User: A histidine sits among the valines and leucine of a helix in the site on my target, a GyrI-like small molecule binding domain-containing protein from Pseudoalteromonas. What does an 81-residue minibinder need here?

Target: MFLAHGLWRVYMQPPYAYMSLKGAFNKEGVLAFQDDLRAYAGKFPAHSITYGVVDLSEFEMSTADSIEDTRQYFTGVTQRGLKHVDYVGANVLARHVLTQLWQGTATSITFYANMAELVSQQPQHEGNIKRLVEISFKHPD

Starting binder: SPEDQLTPEEREVLRELLELYRGLFARYGVPVDEEVLRRAVAAVLKGRRESAGQSPEERRFAEQRQATKAIRAVVEEAMRQ

Predicted structure:
């Protein structure tokens, strides 16, 4: 078993899920993050999370061998009713990978430069983002 | 070739990351030659080798982080023109 890398925080208020990713993720870290998301979403009725907001402003990268796990996860959440994801602060490499991974799914995506731009155009997120930023980052220990 | 001075592990990291990011430049209309990427990544991996005590898995993780930083720097510079 390898040491898992990556930091995240998550806040869910149906129909929305909010999260921040920080640093570099390996396969073990991506899998631990996905397990945490599934456990959290399991507290709510099936298919009740339909929109996501993902803060990537502190995200560095994920390893090449984690990409297939991420693709499979995206297919699963699309099947469970995820309609749209707003990404915030993604670097150019992250935009490329995310665009490829969601291509062909029913889930659409939008990229915003920062949270201020997102809230300006989507003011309904302001309160939940304030709650998100109060949550401490978790790691896959 | 720029890969001649890399270890087999470093060559595999380079190959995997270039495969992952191939096509990025065509989609954004940014003309970055793959050979430019290879040279930048090779230089970073060769110039920054970790000390003893690191597991093979931790070393590969560090190599992927450094190679990704090099790729991003090349792409961002090219987008600025």
């Amino acid at each position: 078993m390898f040491l898992a890398h990556g930091l995240w925080r998550v806040y869910m208020q149906p129909p929305y899920a909010y999260m921040s990713l920080k640093g570099a993720f390996n396969k073990e870290g991506v899998l631990a993050f996905q397990d945490d998301l599934r456990a959290y979403a399991g507290k709510f009725p099936a298919h009740s999370i339909t929109y996501g907001v993902v803060d990537l402003s502190e995200f560095e990268m994920s390893t090449a061998d984690s990409i297939e796990d991420t693709r499979q996860y995206f297919t699963g959440v699309t099947q469970r009713g995820l309609k749209h994801v707003d990404y915030v602060g993604a670097n150019v490499l992250a935009r490329h990978v995310l665009t490829q991974l969601w291509q062909g799914t029913a889930t659409s995506i939008t990229f915003y430069a920062n949270m201020a731009e997102l809230v300006s155009q989507q003011p309904q997120h302001e309160g939940n983002i304030k709650r998100l930023v109060e949550i401490s980052f978790k790691h896959p220990d | 070739s720029p890969e001649d001075q890399l270890t087999p592990e470093e060559r595999e990291v380079l190959r995997e990351l270039l495969e992952l990011y191939r096509g990025l430049f065509a989609r954004y209309g940014v003309p970055v030659d793959e050979e430019v990427l290879r040279r930048a990544v090779a230089a970073v991996l060769k110039g920054r080798r970790e000390s003893a005590g690191q597991s093979p898995e931790e070393r590969r993780f560090a190599e992927q982080r450094q190679a990704t930083k090099a790729i991003r720097a090349v792409v961002e510079e090219a987008m600025r023109q």

Expert: All structures and binding outcomes here are computed, not measured. Each step is compared with the parent sequence, the best design so far.

User: Binder Tyr21, in helix 1, rests on target Leu93 and Val97, and binder Ile71, in helix 3, also meets Leu93. Does Y21R/I71V disrupt association?

Expert: Yes, predicted association is severely disrupted. Val71 still reaches Leu93, but Arg21 finds no stable partner and binder Leu20 leaves Val97. A charge probably suits this hydrophobic patch poorly, though the mutations are not separated.

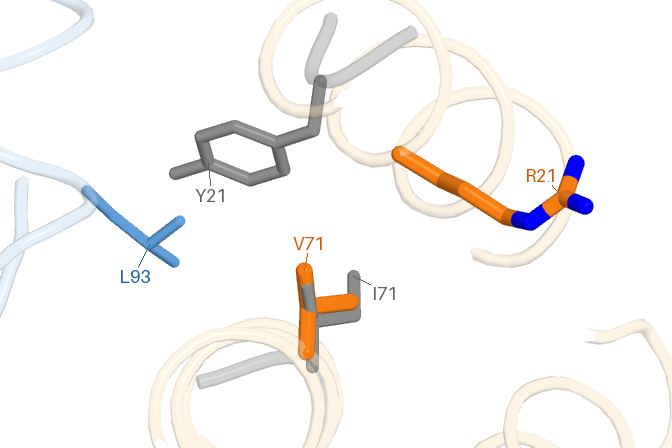
Y21R/I71V near target Leu93, with the old binder overlaid on the new pose, old side chains gray, new ones orange and target residues blue. These views use one predicted model apiece and draw its polar contacts as dashes; the description keeps to bonds found in a majority of the models.

User: Binder Val75, in helix 3, touches target Val92. Would V75H compromise the hold?

Expert: Yes, the modelled hold is far weaker. His75 still meets Val92, but binder Met79 loses it, and binder Glu58 loses target Leu3. The larger, more polar ring may fit badly here.

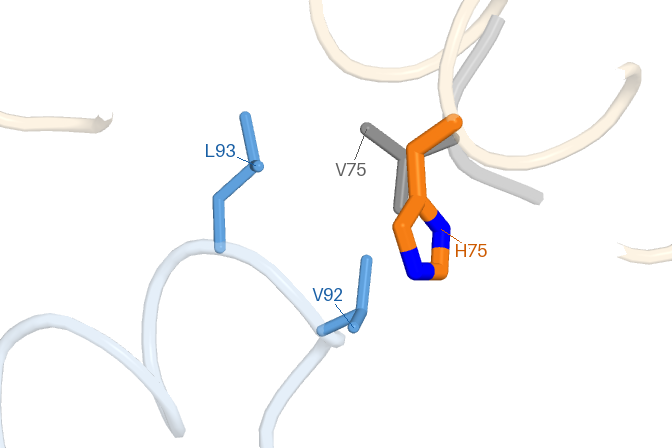
V75H beside target Val92 and Leu93.

User: In binder helix 1, Tyr21 covers target Leu93 and Val97, and Tyr28 covers target Val92 and His96. Is Y21M/Y28R less sticky?

Expert: Yes, it is predicted to be much less sticky. Met21 keeps only Leu93, Arg28 makes no lasting contact, and binder Arg27 leaves target Thr99. Losing both rings plausibly outweighs a new hydrogen bond from binder Arg72 to the target's Glu60 backbone.

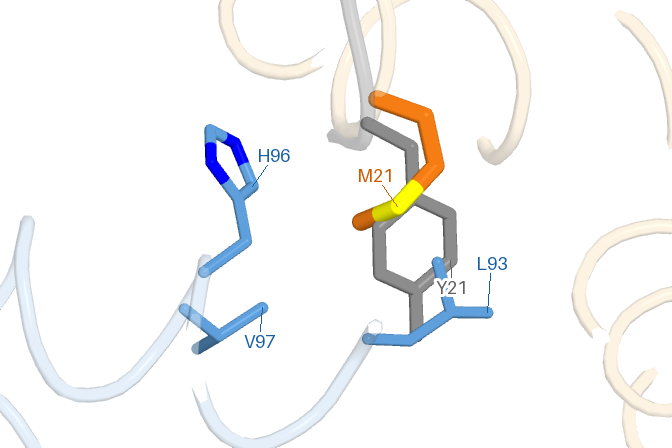
Y21M with target Leu93, His96 and Val97.

User: Binder Phe61, in helix 3, nestles among target loop residues His5, Ala24, Phe25, Asn26 and Thr63. Is Y21E/F61H, which also replaces the tyrosine on target Leu93 and Val97, tolerated without loss of affinity?

Expert: No, predicted affinity falls sharply. No reliable binding arrangement emerges, so new contacts cannot be described. Adding polarity at both aromatic positions may be the cause.

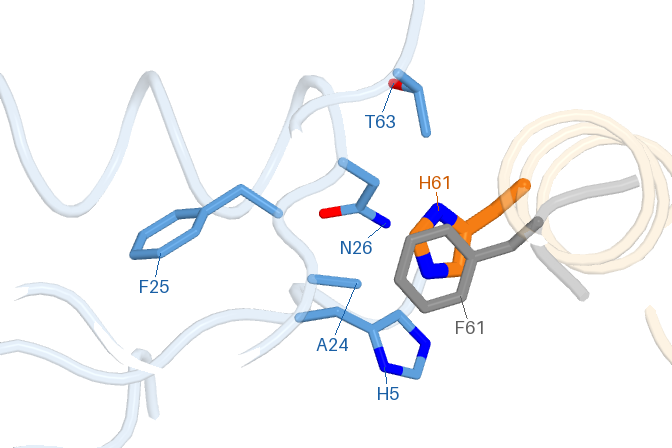
F61H among target His5, Ala24, Phe25, Asn26 and Thr63.

User: Binder Leu20, in helix 1, lies against target Ile67 and Val97, while binder Phe61 occupies that loop pocket. Evaluate L20V/F61H: better, worse or equivalent?

Expert: A far worse binder is predicted, again without a trustworthy placement. Valine may be too short and histidine too polar, but neither can be blamed individually.

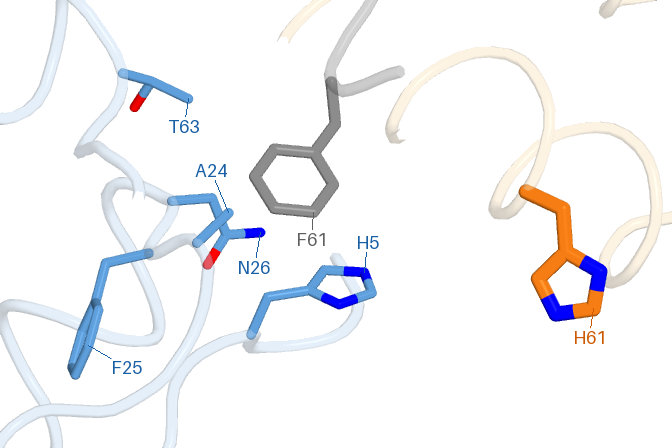
F61H overlaid on the earlier pose, with target His5, Ala24, Phe25, Asn26 and Thr63.

User: Binder Gln64, in helix 3, touches target Thr63 and hydrogen-bonds to the target's Ala64 backbone. Does Y21S/Q64S, which also takes the ring off target Leu93 and Val97, improve recognition?

Expert: No, computed recognition worsens greatly. Ser21 has no steady partner, and Ser64 only grazes target Met61 and Thr63. Binder Leu20 and Arg27 also lose their packing. Both serines seem too short to span the gap.

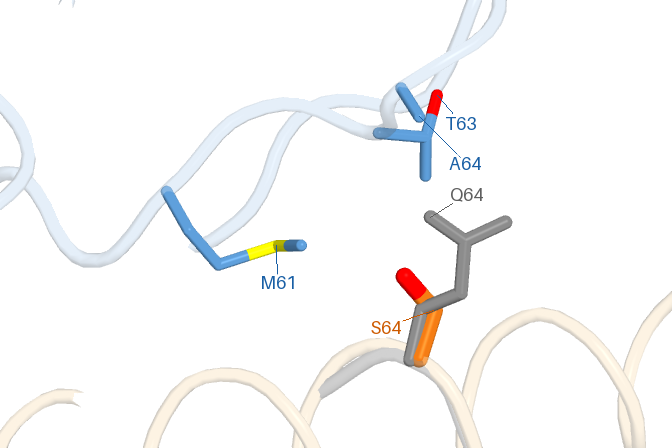
Q64S near target Met61, Thr63 and Ala64.

User: Does F61L alone, replacing the binder's ring in the loop pocket, disrupt association?

Expert: Yes, predicted association weakens. Leu61 retains only target His5. Binder Glu58 loses its packing on target Leu3 and His5, although binder Glu16 gains target Ala64. Leucine is hydrophobic too, so the pocket apparently prefers a broad, flat shape.

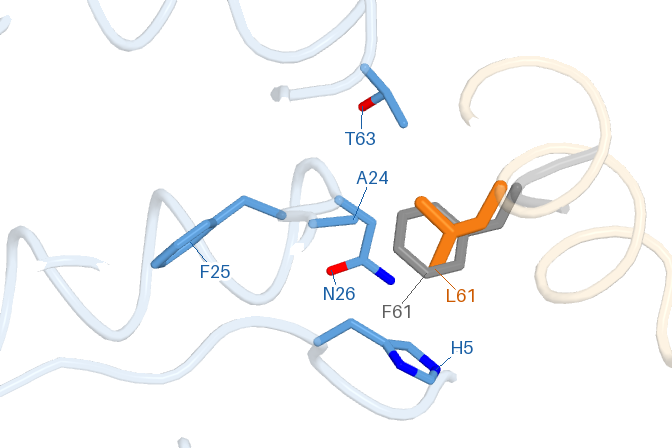
F61L with target His5, Ala24, Phe25, Asn26 and Thr63.

User: Binder Leu24, in helix 1, leans on target His96, and binder Lys69, in helix 3, brushes target Glu60. Would L24V/K69R compromise the hold?

Expert: Unlikely; the hold is predicted to tighten, and this becomes the parent sequence. Val24 keeps His96, while Arg69 forms a salt bridge with Glu60. Binder Tyr28 gains a hydrogen bond to the target's Val92 backbone, and binder Leu20 and Glu76 reach target Ala64 and Val92, respectively, though binder Glu58 leaves target Leu3. Arginine's reach may help, as may closer seating around the smaller valine; neither mutation can claim the credit alone.

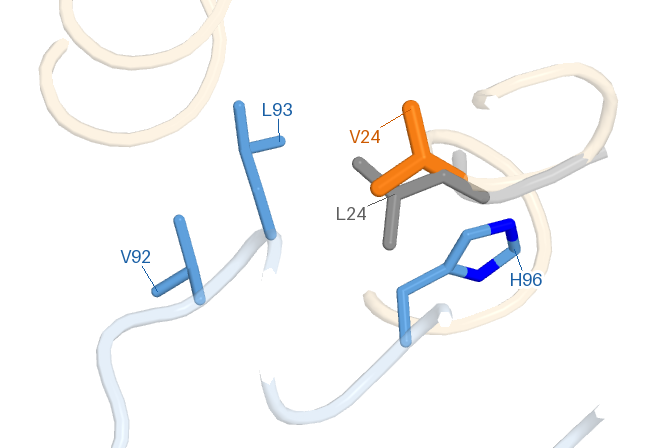
L24V beside target Val92, Leu93 and His96.

User: In this new parent sequence, binder Phe61 still fills the loop pocket. Does F61L make it less sticky?

Expert: Yes, far less sticky in the prediction. Leu61 again touches only target His5, and the binder shifts. Its Glu58 lets go of His5, and its Tyr28 loses the backbone hydrogen bond. The ring probably helps position the whole binder.

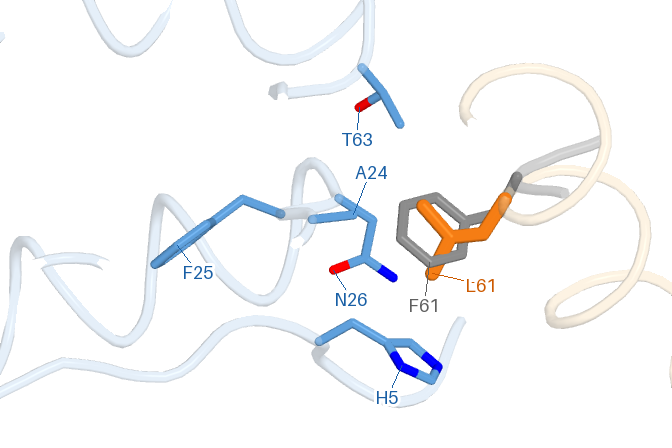
F61L amid target His5, Ala24, Phe25, Asn26 and Thr63.

User: Binder Arg72, in helix 3, lies across target Asn91 and Leu93. Is R72M tolerated without loss of affinity?

Expert: Yes, predicted affinity is about unchanged, and the parent sequence stays. Met72 keeps both partners, although binder Glu76 leaves target Val92. A long packing surface seems to matter more here than charge.

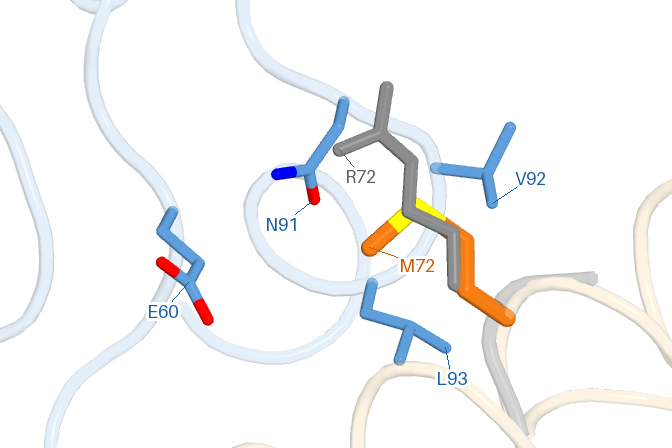
R72M with target Glu60, Asn91, Val92 and Leu93.

User: Binder Arg65, in helix 3, touches target Ala24 and forms a salt bridge with target Glu60. Is R65Q better, worse or equivalent?

Expert: Roughly equivalent by prediction, so it is not carried forward. Gln65 contacts both residues and hydrogen-bonds to Glu60, while binder Glu76 again leaves target Val92. A neutral donor can apparently stand in for this salt bridge.

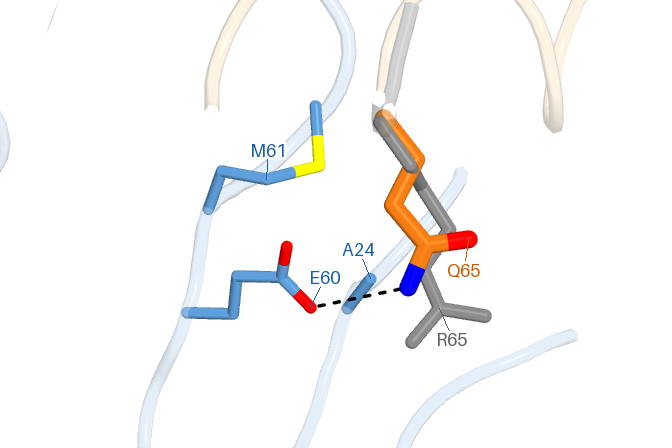
R65Q near target Ala24, Glu60 and Met61.

User: Binder Leu17, in helix 1, only skims target Ala64. Does L17R improve recognition?

Expert: No, modelled recognition is much worse. Arg17 finds no lasting partner, the binder shifts, and its Leu20 loses target Ala64, Ile67 and Val97. Leu17 may support the hydrophobic face of helix 1 in a way a charged residue cannot.

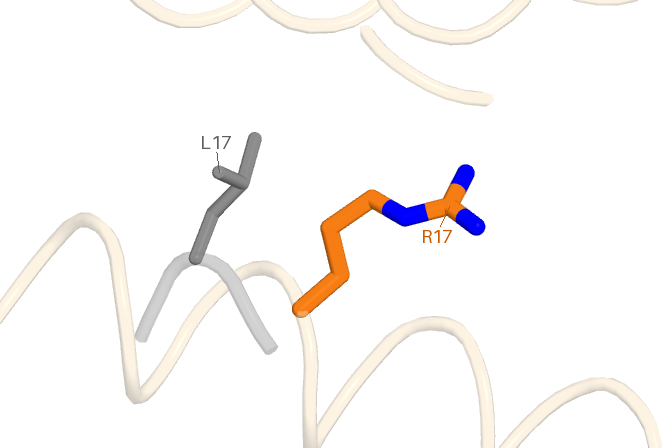
L17R, with the old binder superimposed on the new pose.

User: Binder Gly23, in helix 1, scarcely reaches target His96. Does G23A disrupt association?

Expert: No, predicted association is promoted, and G23A joins the parent sequence. Ala23 itself has no stable target contact. Binder Glu58 regains target Leu3, and binder Arg65 and Arg69 settle against target Glu60. However, binder Leu20 leaves target Ala64, and His96 loses hydrogen bonds with binder Arg27 and the binder's Arg22 backbone. These mixed changes do not clearly explain the gain; alanine may simply steady the helix better than glycine.

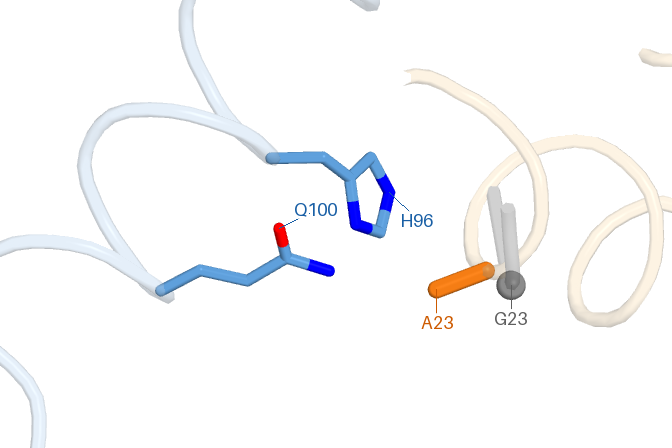
G23A near target His96 and Gln100.

User: In binder helix 1, Arg27 now lacks a steady partner, and Tyr28 rests on target Val92. Would R27D/Y28W compromise the hold?

Expert: Yes, the hold is expected to loosen. Asp27 just grazes target His96, while Trp28 lies on target Arg95 and His96 instead of Val92. Binder Arg65 and Arg69 lose their packing on target Glu60. The bulkier ring may not fit the tyrosine's place, though the charge reversal could also contribute.

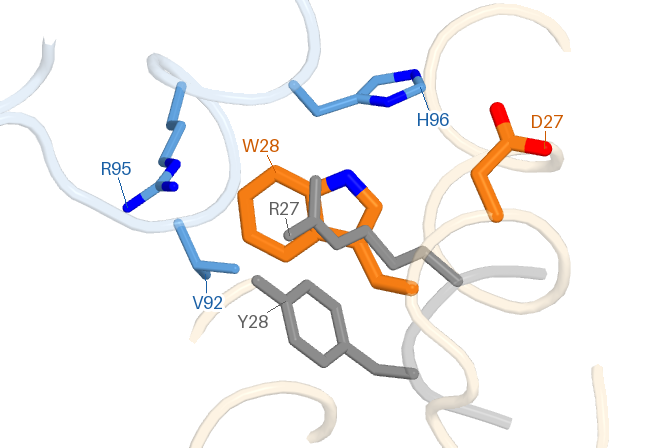
R27D/Y28W with target Val92, Arg95 and His96, the old binder overlaid on the new pose.

User: Binder Ala43, in helix 2, makes no sustained target contact. Is A43G less sticky?

Expert: No, it is predicted to be about equally sticky, and the parent sequence stays. Gly43 is also off the interface, which probably explains the tolerance.

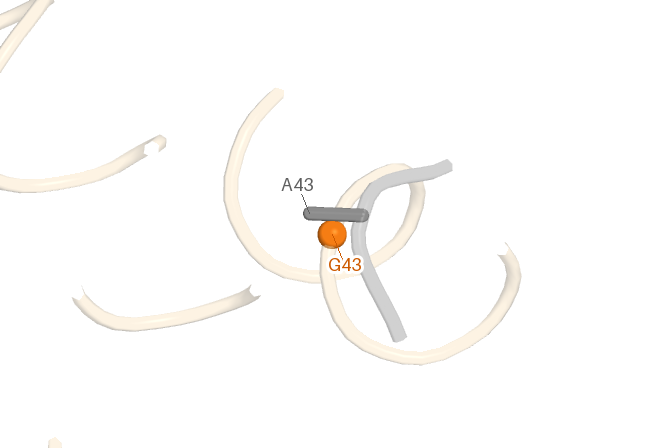
A43G in the binder.

User: Binder Tyr21 still sits on target Leu93 and Val97. Is Y21G tolerated without loss of affinity?

Expert: No, predicted affinity drops. Gly21 holds neither residue, and binder Leu20 loses target Ile67, although binder Arg72 gains a hydrogen bond to the target's Glu60 backbone. This isolates position 21 and suggests that its ring matters, though glycine may also loosen the helix.

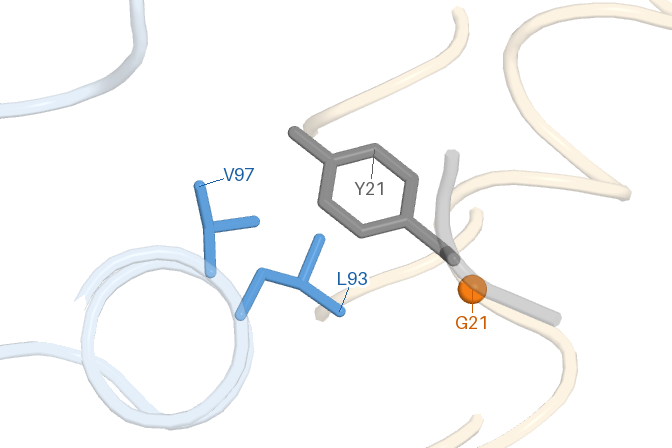
Y21G beside target Leu93 and Val97.

User: Which design is best overall, and what does this target want?

Expert: The best carries G23A/L24V/K69R. It is predicted to bind far better than the starting design, with a confidently modelled interface.

Final binder: SPEDQLTPEEREVLRELLELYRAVFARYGVPVDEEVLRRAVAAVLKGRRESAGQSPEERRFAEQRQATRAIRAVVEEAMRQ

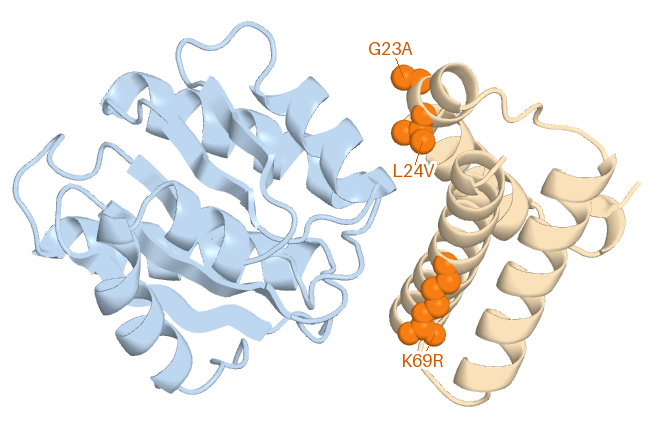
The final complex, with the target pale blue, the binder pale orange and the G23A/L24V/K69R side chains as orange spheres.

The predictions favor an interface carried by binder helices 1 and 3, with Phe61's aromatic ring in the target's loop pocket and Tyr21's on target Leu93 and Val97. Around them, binder Leu20, Tyr28 and a compact, nonpolar Val75 cover target Ile67, Val97 and Val92, with Leu17 as likely support. Binder Gln64 supplies a hydrogen bond to the target backbone.

They also favor alanine at binder position 23, and valine at 24 together with arginine at 69, the latter facing target Glu60. Binder position 65 accepts arginine or glutamine as a hydrogen-bond donor, and 72 accepts the long side chain of arginine or methionine. They disfavor losing the ring at 21, leucine at 61, arginine at 17, histidine at 75, and the R27D/Y28W pair.